Nanobody substitutions against a Solimonas TfoX/Sxy family protein

The surface this nanobody covers is mostly loop, with some neighbouring strand, and it presents aromatic rings, aliphatic side chains, exposed backbone and arginines. It belongs to a TfoX/Sxy family protein from Solimonas, and the sequence used here may be a single domain of that protein. Every structure and every effect on binding described here comes from computation, and none has been measured.

Target sequence: MPKQAATLHNEACAQALFARVDGGVGAWRERRLFGGVCLDGPQGLFCIVFGGRLYLRVDDVTRARHERAGMTAFQPYGGRAMRGYYEVPDDVLADGAQLRQWMQAAAELPRRGESV

Starting nanobody (VHH, 126 residues): QVQLVESGGGLVQPGGSLRLSCAASGSTFSDNVHGWYRQAPGKQRELVAHIFPNGSTNYADSVKGRFTISRDNAKNTVYLQMNSLKPEDTAVYYCNEVPLESFIISGGSPSGSFSWGQGTQVTVSS

Predicted complex (target, then binder):
Amino acid sequence: MPKQAATLHNEACAQALFARVDGGVGAWRERRLFGGVCLDGPQGLFCIVFGGRLYLRVDDVTRARHERAGMTAFQPYGGRAMRGYYEVPDDVLADGAQLRQWMQAAAELPRRGESV
Amino acid sequence: QVQLVESGGGLVQPGGSLRLSCAASGSTFSDNVHGWYRQAPGKQRELVAHIFPNGSTNYADSVKGRFTISRDNAKNTVYLQMNSLKPEDTAVYYCNEVPLESFIISGGSPSGSFSWGQGTQVTVSS
């Protein structure tokens, strides 16, 4: 696809995913990522849409539910996996109330500490 | 400590070419995003190009088709080949390096996680 058409496709994919969320995503700041779209909450980046997939910020507790569903960490551009962000499984994406609950929990996670 | 040293700048006529180099040390080079930015007098620093760990690249519209970013992981060096130079390309060119995760979190905006070189002057003048 031409560069502009690919960019429009990525945005359209993100808006389609966001449209599934009960109550919408308008409370959060949307910004572009090369190849994707991000949402920032009060604690920073918590949601990434990339390659038609939706990833949420996790901590050690919430990571387990993504992993039990067979999901893996966000790993773009041939880099190392970002273990703080995991793909959301299809059954959650299909349930707008559950998706909102997961997104809210991700948005409210404390910033990863500066502490030792 | 990451250190970045640019070279290859200079004075060139419109339509000419220059190749900038950026030697990096003190980092896990192949795991990082590398970029070139430029700043003309009185203007904000602007993106020119990025290169990602998988070799994919992104360019500012103003330089597409004229500039090519590349890198050599064995030499820990990033290059910017600048062809068909125009007077509006006149600026100090800075290379940078940032861990991929930090780049994603910042949305590509410069932050404290970005490491910068000292800059090299490119002047395109008749």

Residues are numbered sequentially along each chain, without an antibody numbering scheme. In the starting model, the binder's CDR1 places Asp31 in a salt bridge with target Arg80. In CDR2, Phe52 lies against target Phe34 and Tyr77, Pro53 against target Gly79, and Asn58 against target Phe34, while Asn54 rests on target Tyr77 and hydrogen-bonds to it backbone to backbone. In CDR3, Leu100 meets target Tyr77 and Gly79, Glu101 meets target Met82, and Ile104 sits among target Leu33, Tyr77 and Met82. Binder Ile105 touches target Leu45 and makes a backbone hydrogen bond to target Arg31.

Each trial is built on, and compared with, the best design so far, called the reference. All substitutions are in the binder.

Trial 1. Y59P, in CDR2, is predicted to make binding stronger. Tyr59 has no lasting contact with the target, whereas Pro59 grazes target Lys3, and the adjacent binder Asn58 gains a hydrogen bond to that lysine. Proline restricts the backbone, so the benefit may come from holding this end of the loop in a useful position, more than from the light contact of its own ring. Y59P is carried forward in the new reference.

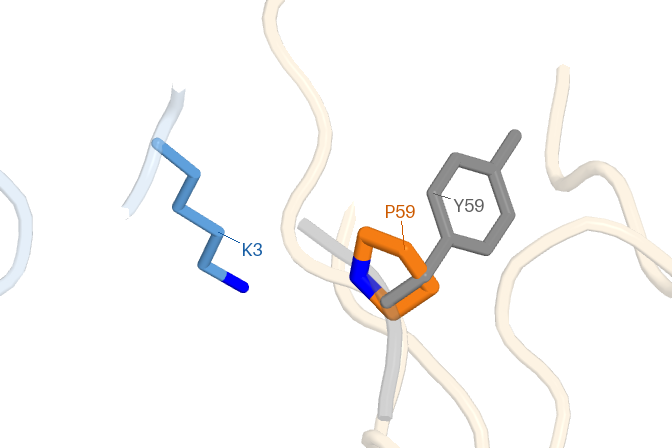
Y59P beside target Lys3, with the old side chain in gray, the new one in orange and the target in blue. Only one of the repeated predictions is pictured each time, with dashes for its possible hydrogen bonds; the description keeps to bonds found in a majority of the models.

Trial 2. Grafting S56T and I104T onto the reference greatly loosens its predicted grip on the target. In the reference, Ser56 of CDR2 only brushes target Phe34 and Tyr77, while Ile104 of CDR3 is seated against target Leu33, Tyr77 and Met82. The variant cannot be placed reliably on the target. Putting a smaller, hydroxyl-bearing side chain in the nonpolar surroundings of position 104 is a plausible cause, but the trial does not separate the two substitutions. Neither is kept.

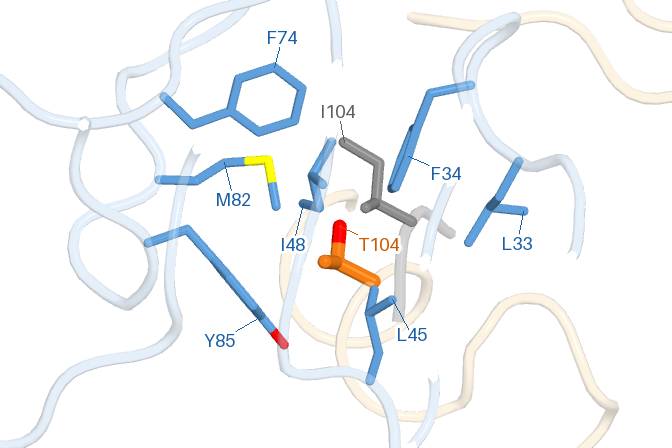
I104T among target Leu33, Phe34, Leu45, Ile48, Phe74, Met82 and Tyr85.

Trial 3. Per the model, D31N probably enhances recognition of the target. In the current reference, Asp31 of CDR1 leans on target Arg80 without the salt bridge seen at the start. Asn31 keeps that contact and adds a hydrogen bond to the arginine's backbone, although the bond from binder Asn58 to target Lys3 drops out. An amide can donate a hydrogen bond where a carboxylate cannot, which may explain why the neutral residue does better even beside a positive charge. D31N joins Y59P in the reference.

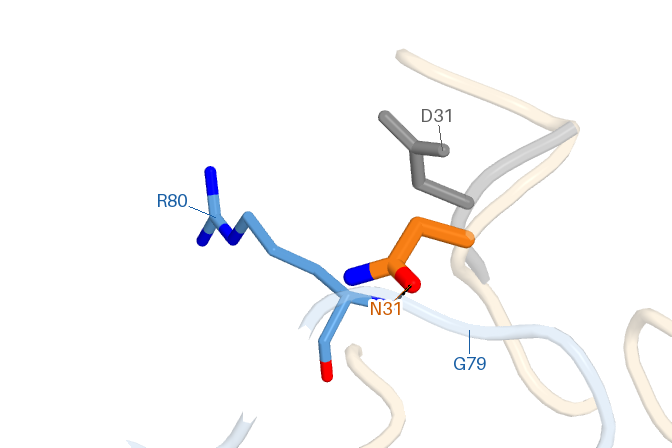
D31N next to target Gly79 and Arg80.

Trial 4. P53W with L100K makes computed binding far weaker. Pro53 of CDR2 fits against target Tyr77 and Gly79, and Leu100 of CDR3 lies on the same tyrosine. With both replaced, the model finds no dependable arrangement of the complex. Tryptophan may be too large for so close an approach to the target loop, and lysine brings a charge to a nonpolar contact, so either or both could be responsible. The reference is unchanged.

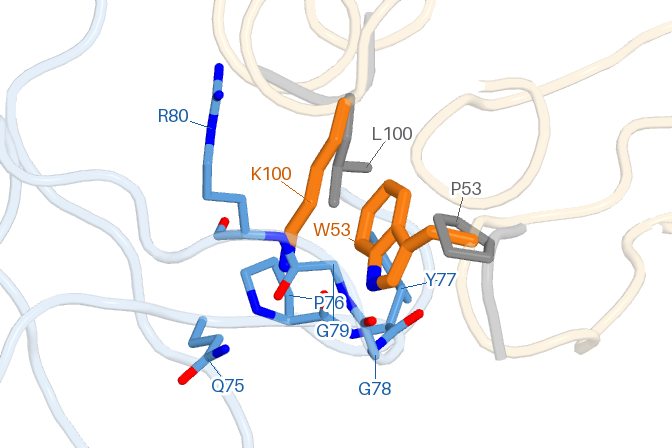
P53W and L100K, overlaid on the reference pose, along the target stretch from Gln75 to Arg80.

Trial 5. Adding P99D and F114G to the reference improves its modelled grip on the target. Both positions are in CDR3, and neither makes a persistent target contact before or after the change, so the contacts do not explain the gain. Removing a proline and introducing a glycine both give a backbone more freedom, which might help the loop settle, but this is conjecture and neither substitution can be credited alone. Both are carried forward alongside Y59P and D31N.

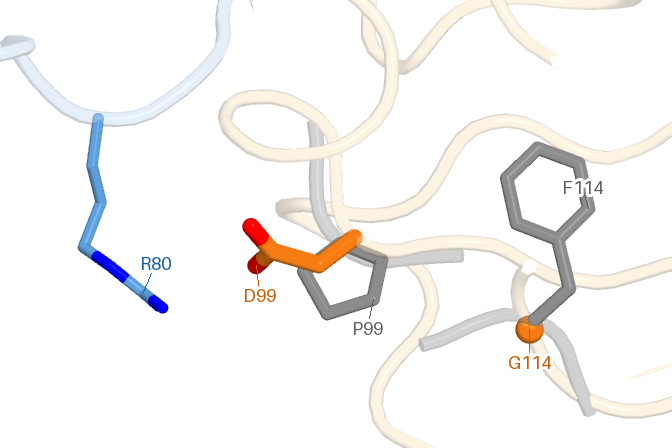
P99D and F114G, shown with target Arg80.

Trial 6. The model indicates that T57V with E101Q probably impairs recognition severely. Thr57 of CDR2 makes only glancing contact with target Phe34, and Glu101 of CDR3 rests against target Met82. The variant has no trustworthy bound position from which to read new contacts. Both changes nearly preserve size, one removing a hydroxyl and the other a negative charge, which suggests that polar character matters at one or both sites. The listed side-chain partners alone do not account for so large a loss, and the pair is dropped.

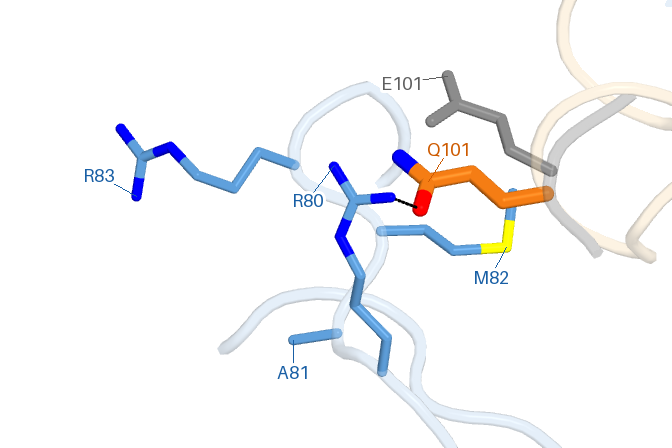
E101Q near target Arg80, Ala81, Met82 and Arg83.

Trial 7. N58Y is predicted to make binding much weaker. In the present reference, Asn58 of CDR2 again hydrogen-bonds to target Lys3 while lying against target Phe34. Tyr58 keeps the contact with the phenylalanine but gives up the hydrogen bond, and binder Ile104 loses its contact with target Pro76. The short amide seems able to serve both neighbours at once, whereas the larger ring may disturb the fit as far away as CDR3. Asn58 stays.

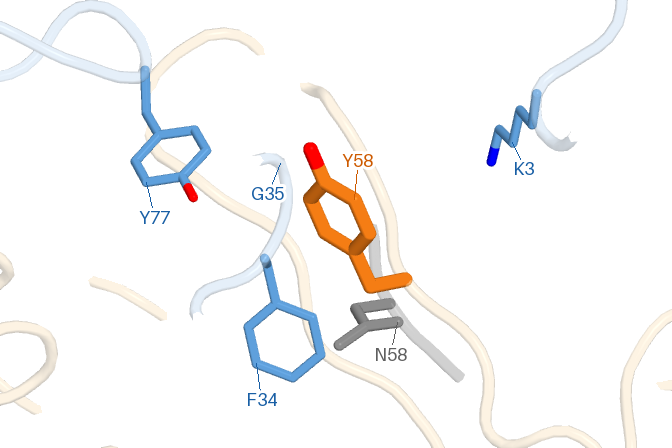
N58Y with target Lys3, Phe34, Gly35 and Tyr77.

Trial 8. Placing L100N in the reference loosens its computed hold on the target. Leu100 lies on target Tyr77. Asn100 instead touches target Pro76 and Gly79 and hydrogen-bonds to the Pro76 backbone, while binder Phe103 comes into contact with the tyrosine. Meanwhile, binder Asn31 loses both its hydrogen bond and its packing with target Arg80. The new polar bond apparently does not repay what is lost here and in CDR1, and the reference keeps leucine.

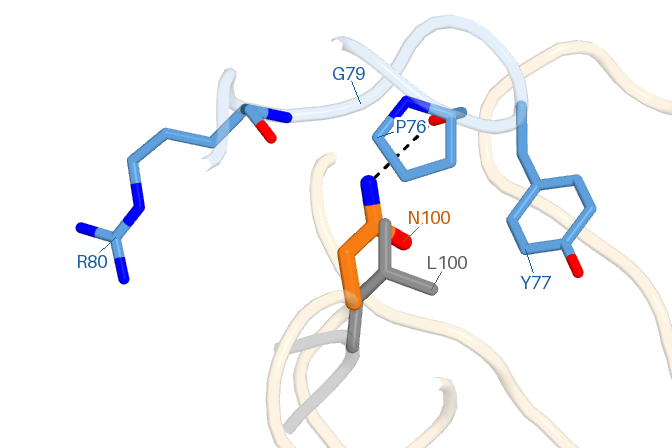
L100N beside target Pro76, Tyr77, Gly79 and Arg80.

Trial 9. Per the model, L100H probably impairs recognition of the target. Like asparagine, histidine at this position contacts target Pro76 and Gly79 and leaves target Tyr77, the partner of the original leucine. This time no loss at CDR1 accompanies the change. That points to the leucine's nonpolar contact with the tyrosine having value of its own, which a polar ring lying elsewhere on the loop does not replace. The substitution is not retained.

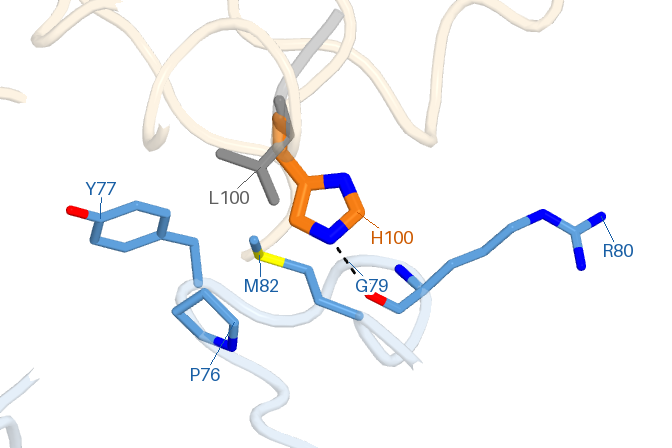
L100H with target Pro76, Tyr77, Gly79, Arg80 and Met82.

Trial 10. I105V makes essentially no difference to predicted binding. In the reference, Ile105 of CDR3 engages target Arg31 through a backbone hydrogen bond, and Val105 does the same. Valine is one carbon smaller but also branches next to the backbone, so it probably supports the same local conformation. With no clear gain, the reference keeps Ile105.

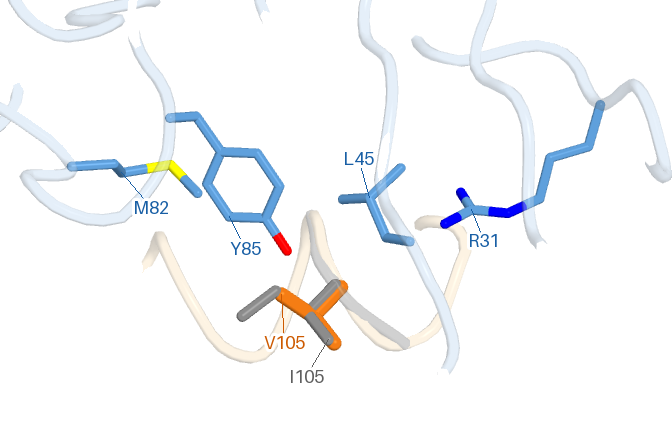
I105V near target Arg31, Leu45, Met82 and Tyr85.

Trial 11. Grafting I105Y onto the reference sharply loosens its expected grip. The isoleucine's backbone bond to target Arg31 cannot be assessed in the variant, because the model no longer settles on a bound arrangement. Read with the valine result, this suggests a position that tolerates a little trimming but cannot accommodate a long aromatic side chain. A residue that binds through its backbone can still have strict side-chain requirements. The reference stands.

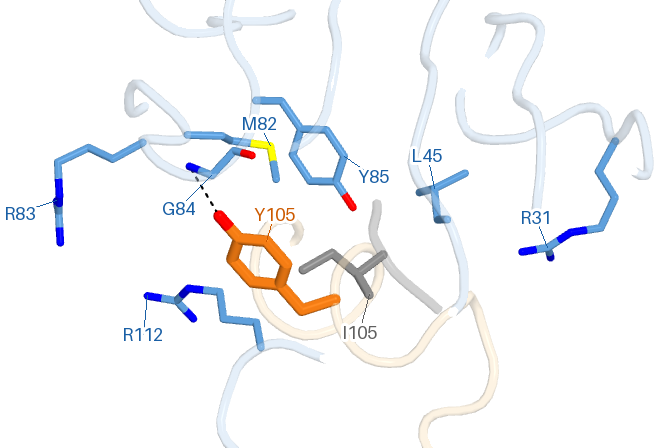
I105Y among target Arg31, Leu45, Met82, Arg83, Tyr85 and Arg112.

Trial 12. According to the model, F52I probably impairs recognition to a large degree. Phe52 of CDR2 lies against target Phe34 and Tyr77, and Ile52 still touches both. Binder Thr28 even gains a hydrogen bond to target Arg80, so the identity of the partners does not explain the loss. A likely reason is the quality of the packing, since a flat ring can meet aromatic neighbours more broadly than a branched aliphatic chain can. Phe52 is retained.

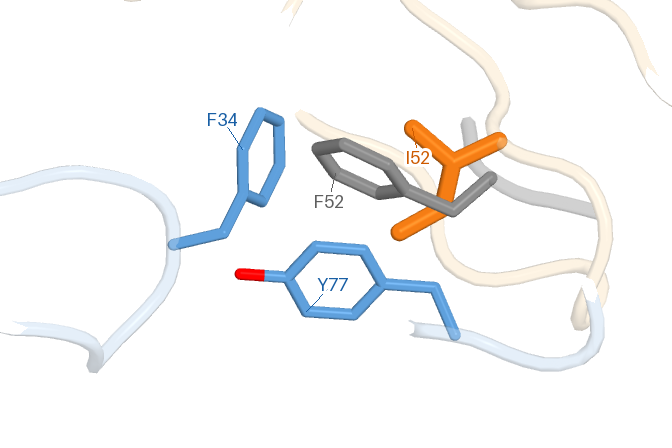
F52I against target Phe34 and Tyr77.

Trial 13. I104S makes modelled binding far weaker. In this reference, Ile104 nestles among target Leu33, Phe74, Pro76, Tyr77 and Met82, and its backbone hydrogen-bonds to target Arg31. With serine, no credible complex emerges. This single substitution ties the loss to position 104, where a small polar side chain presumably leaves a hydrophobic hollow unfilled and removes an anchor for CDR3. It is discarded.

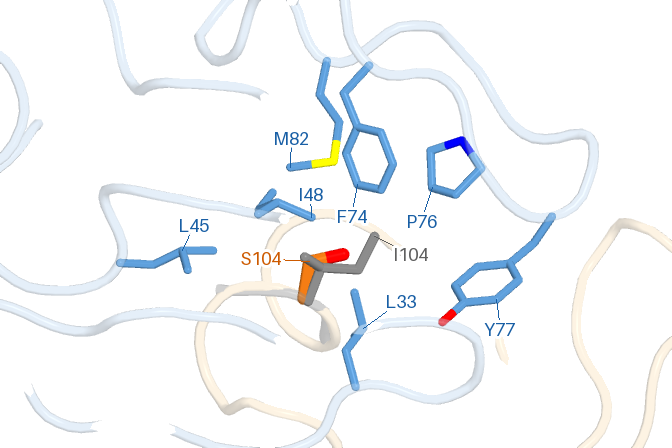
I104S, overlaid on the reference pose, among target Leu33, Leu45, Ile48, Phe74, Pro76, Tyr77 and Met82.

Trial 14. Introducing S30Y and S56W loosens the reference's predicted grip on the target. Ser30 of CDR1 has no stable target partner, whereas Tyr30 hydrogen-bonds to target Arg80. Ser56 of CDR2 just skims target Phe34 and Tyr77, whereas Trp56 presses against both. These added contacts do not explain the poorer outcome. One or both bulky side chains may carry a cost in crowding or loop strain that outweighs them, and both serines remain.

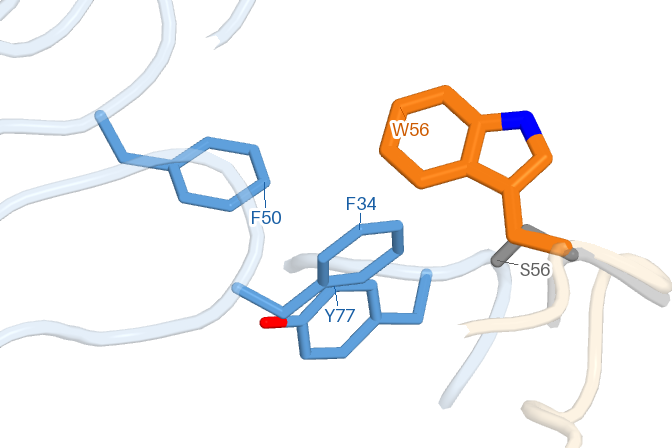
S56W beside target Phe34, Phe50 and Tyr77.

Trial 15. Per the model, P53K with I104P probably does severe harm to recognition. The pair alters both the CDR2 contact with target Tyr77 and Gly79 and the CDR3 contact with the hydrophobic patch around target Leu33, Phe74 and Met82. The variant's position on the target is left uncertain. Lysine replaces a compact, rigid residue with a long charged one, while proline at 104 changes backbone and side chain together. This trial cannot apportion the loss, and neither substitution is adopted.

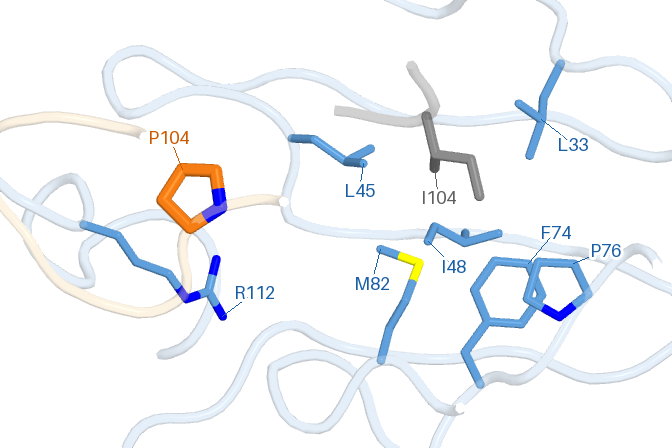
I104P, overlaid on the reference pose, with target Leu33, Leu45, Ile48, Phe74, Pro76, Met82 and Arg112.

Trial 16. L100M is computed to make binding weaker. Met100 preserves the leucine's contact with target Tyr77 and also reaches target Pro76. However, binder Ile104 loses contact with those same residues, and binder Asn31 loses its hydrogen bond to the backbone of target Arg80. Hydrophobicity alone thus seems insufficient. Asparagine, histidine and methionine all extend to target Pro76 and all fare worse, suggesting that leucine's shape lets it meet the tyrosine without intruding further along the loop. Leu100 stays.

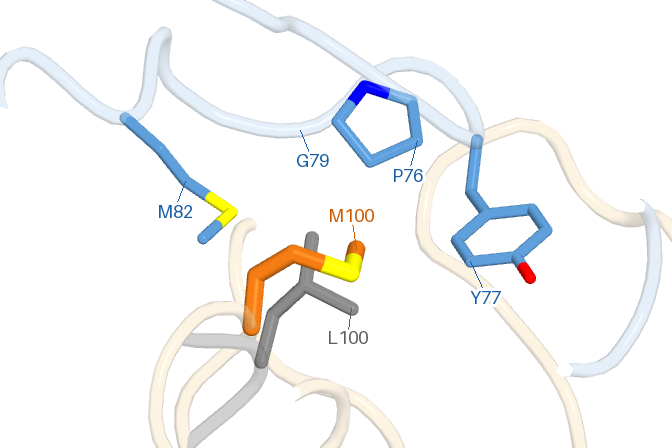
L100M next to target Pro76, Tyr77, Gly79 and Met82.

Trial 17. Grafting F52Y and I104L onto the reference greatly weakens its modelled hold. Tyr52 keeps contact with target Phe34 but loses target Tyr77. Leu104 retains target Leu33 and Met82 and picks up Phe34, but it gives up target Phe74, Pro76 and Tyr77 along with the backbone bond to Arg31. The binder shifts on the target, and its Asn31 disengages from target Arg80. An added hydroxyl and a relocated branch are modest changes, so the fit appears sensitive to exact shape, though their separate effects are unknown. The reference is unchanged.

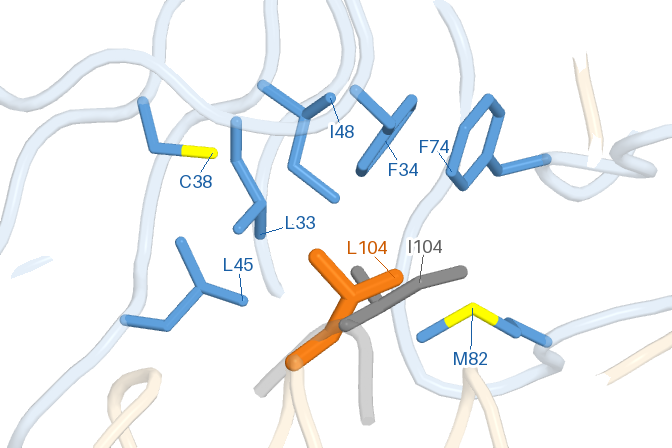
I104L among target Leu33, Phe34, Cys38, Leu45, Ile48, Phe74 and Met82.

Trial 18. The model suggests that I104P alone probably impairs recognition severely. The isoleucine's hydrophobic packing and its backbone bond to target Arg31 give way to a complex too uncertain to interpret. Proline lacks a backbone amide hydrogen, constrains the loop and cannot reach as far as isoleucine, any of which could contribute. I104P is therefore enough to produce a loss like that in trial 15, while the effect of P53K alone remains unknown. Ile104 is kept.

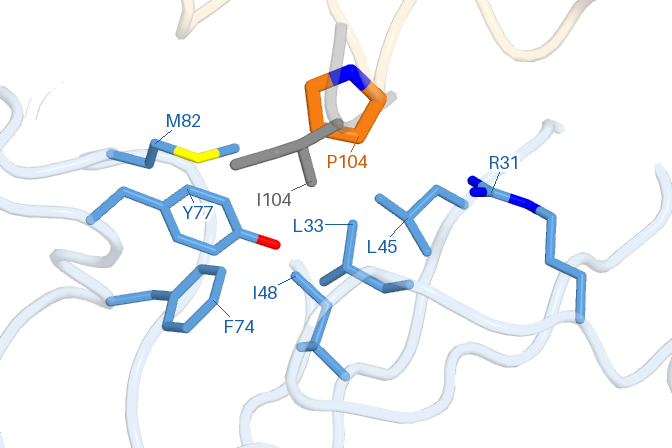
I104P, overlaid on the reference pose, near target Arg31, Leu33, Leu45, Ile48, Phe74, Tyr77 and Met82.

The best design overall is the reference established in trial 5, carrying D31N, Y59P, P99D and F114G. It is predicted to bind far better than the starting nanobody, and its interface is modelled with confidence.

Final sequence: QVQLVESGGGLVQPGGSLRLSCAASGSTFSNNVHGWYRQAPGKQRELVAHIFPNGSTNPADSVKGRFTISRDNAKNTVYLQMNSLKPEDTAVYYCNEVDLESFIISGGSPSGSGSWGQGTQVTVSS

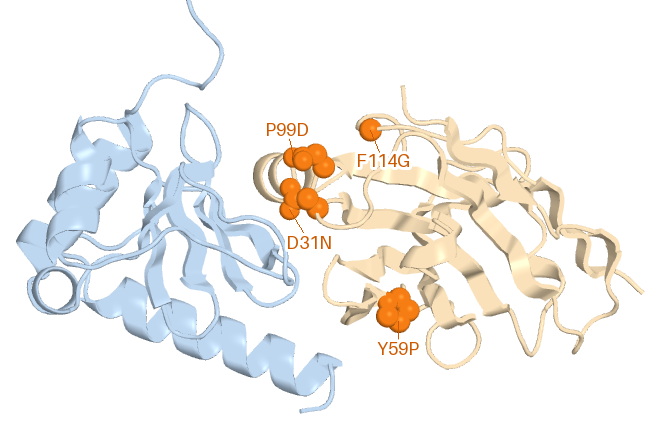
The whole final complex, with the target in pale blue, the binder in pale orange and the side chains that differ from the start as orange spheres.

The predictions favour a binder that closely fits two adjoining nonpolar features of this target. One is the patch formed by target Leu33, Phe74, Pro76, Tyr77 and Met82, which takes isoleucine at binder position 104. Serine or proline there causes a large predicted loss, and threonine and leucine appear only in pairs that also fare very poorly. The other is the aromatic pair of target Phe34 and Tyr77, which strongly prefers phenylalanine to isoleucine at binder position 52. Nearby, binder position 100 does best with leucine against the tyrosine, and position 105 accepts isoleucine or valine, but not tyrosine.

Around this core, the models favour short neutral amides and backbone hydrogen bonds. Binder Asn31 bonds to the backbone of target Arg80, binder Asn54 pairs its backbone with that of target Tyr77, and the backbones of binder Ile104 and Ile105 engage target Arg31. Binder Asn58 and the backbone of Pro59 both bond to target Lys3, although framework Lys64 leaves a like charge close by, with an untested effect. Binder Asp99 and Gly114 are favoured as a pair despite having no steady target partner. Binder Pro53 and Glu101 are prudent to keep, though each is tested only alongside another substitution.

The predictions argue against shrinking or kinking the hydrophobic anchor at binder position 104, placing tyrosine at 58 or 105, and swapping Leu100 for a polar or longer side chain. They also caution against adding bulk simply to gain contacts, as at positions 30 and 56 together. On this surface they favour preserving the shape of the nonpolar core and making changes at its rim and in the supporting loop positions.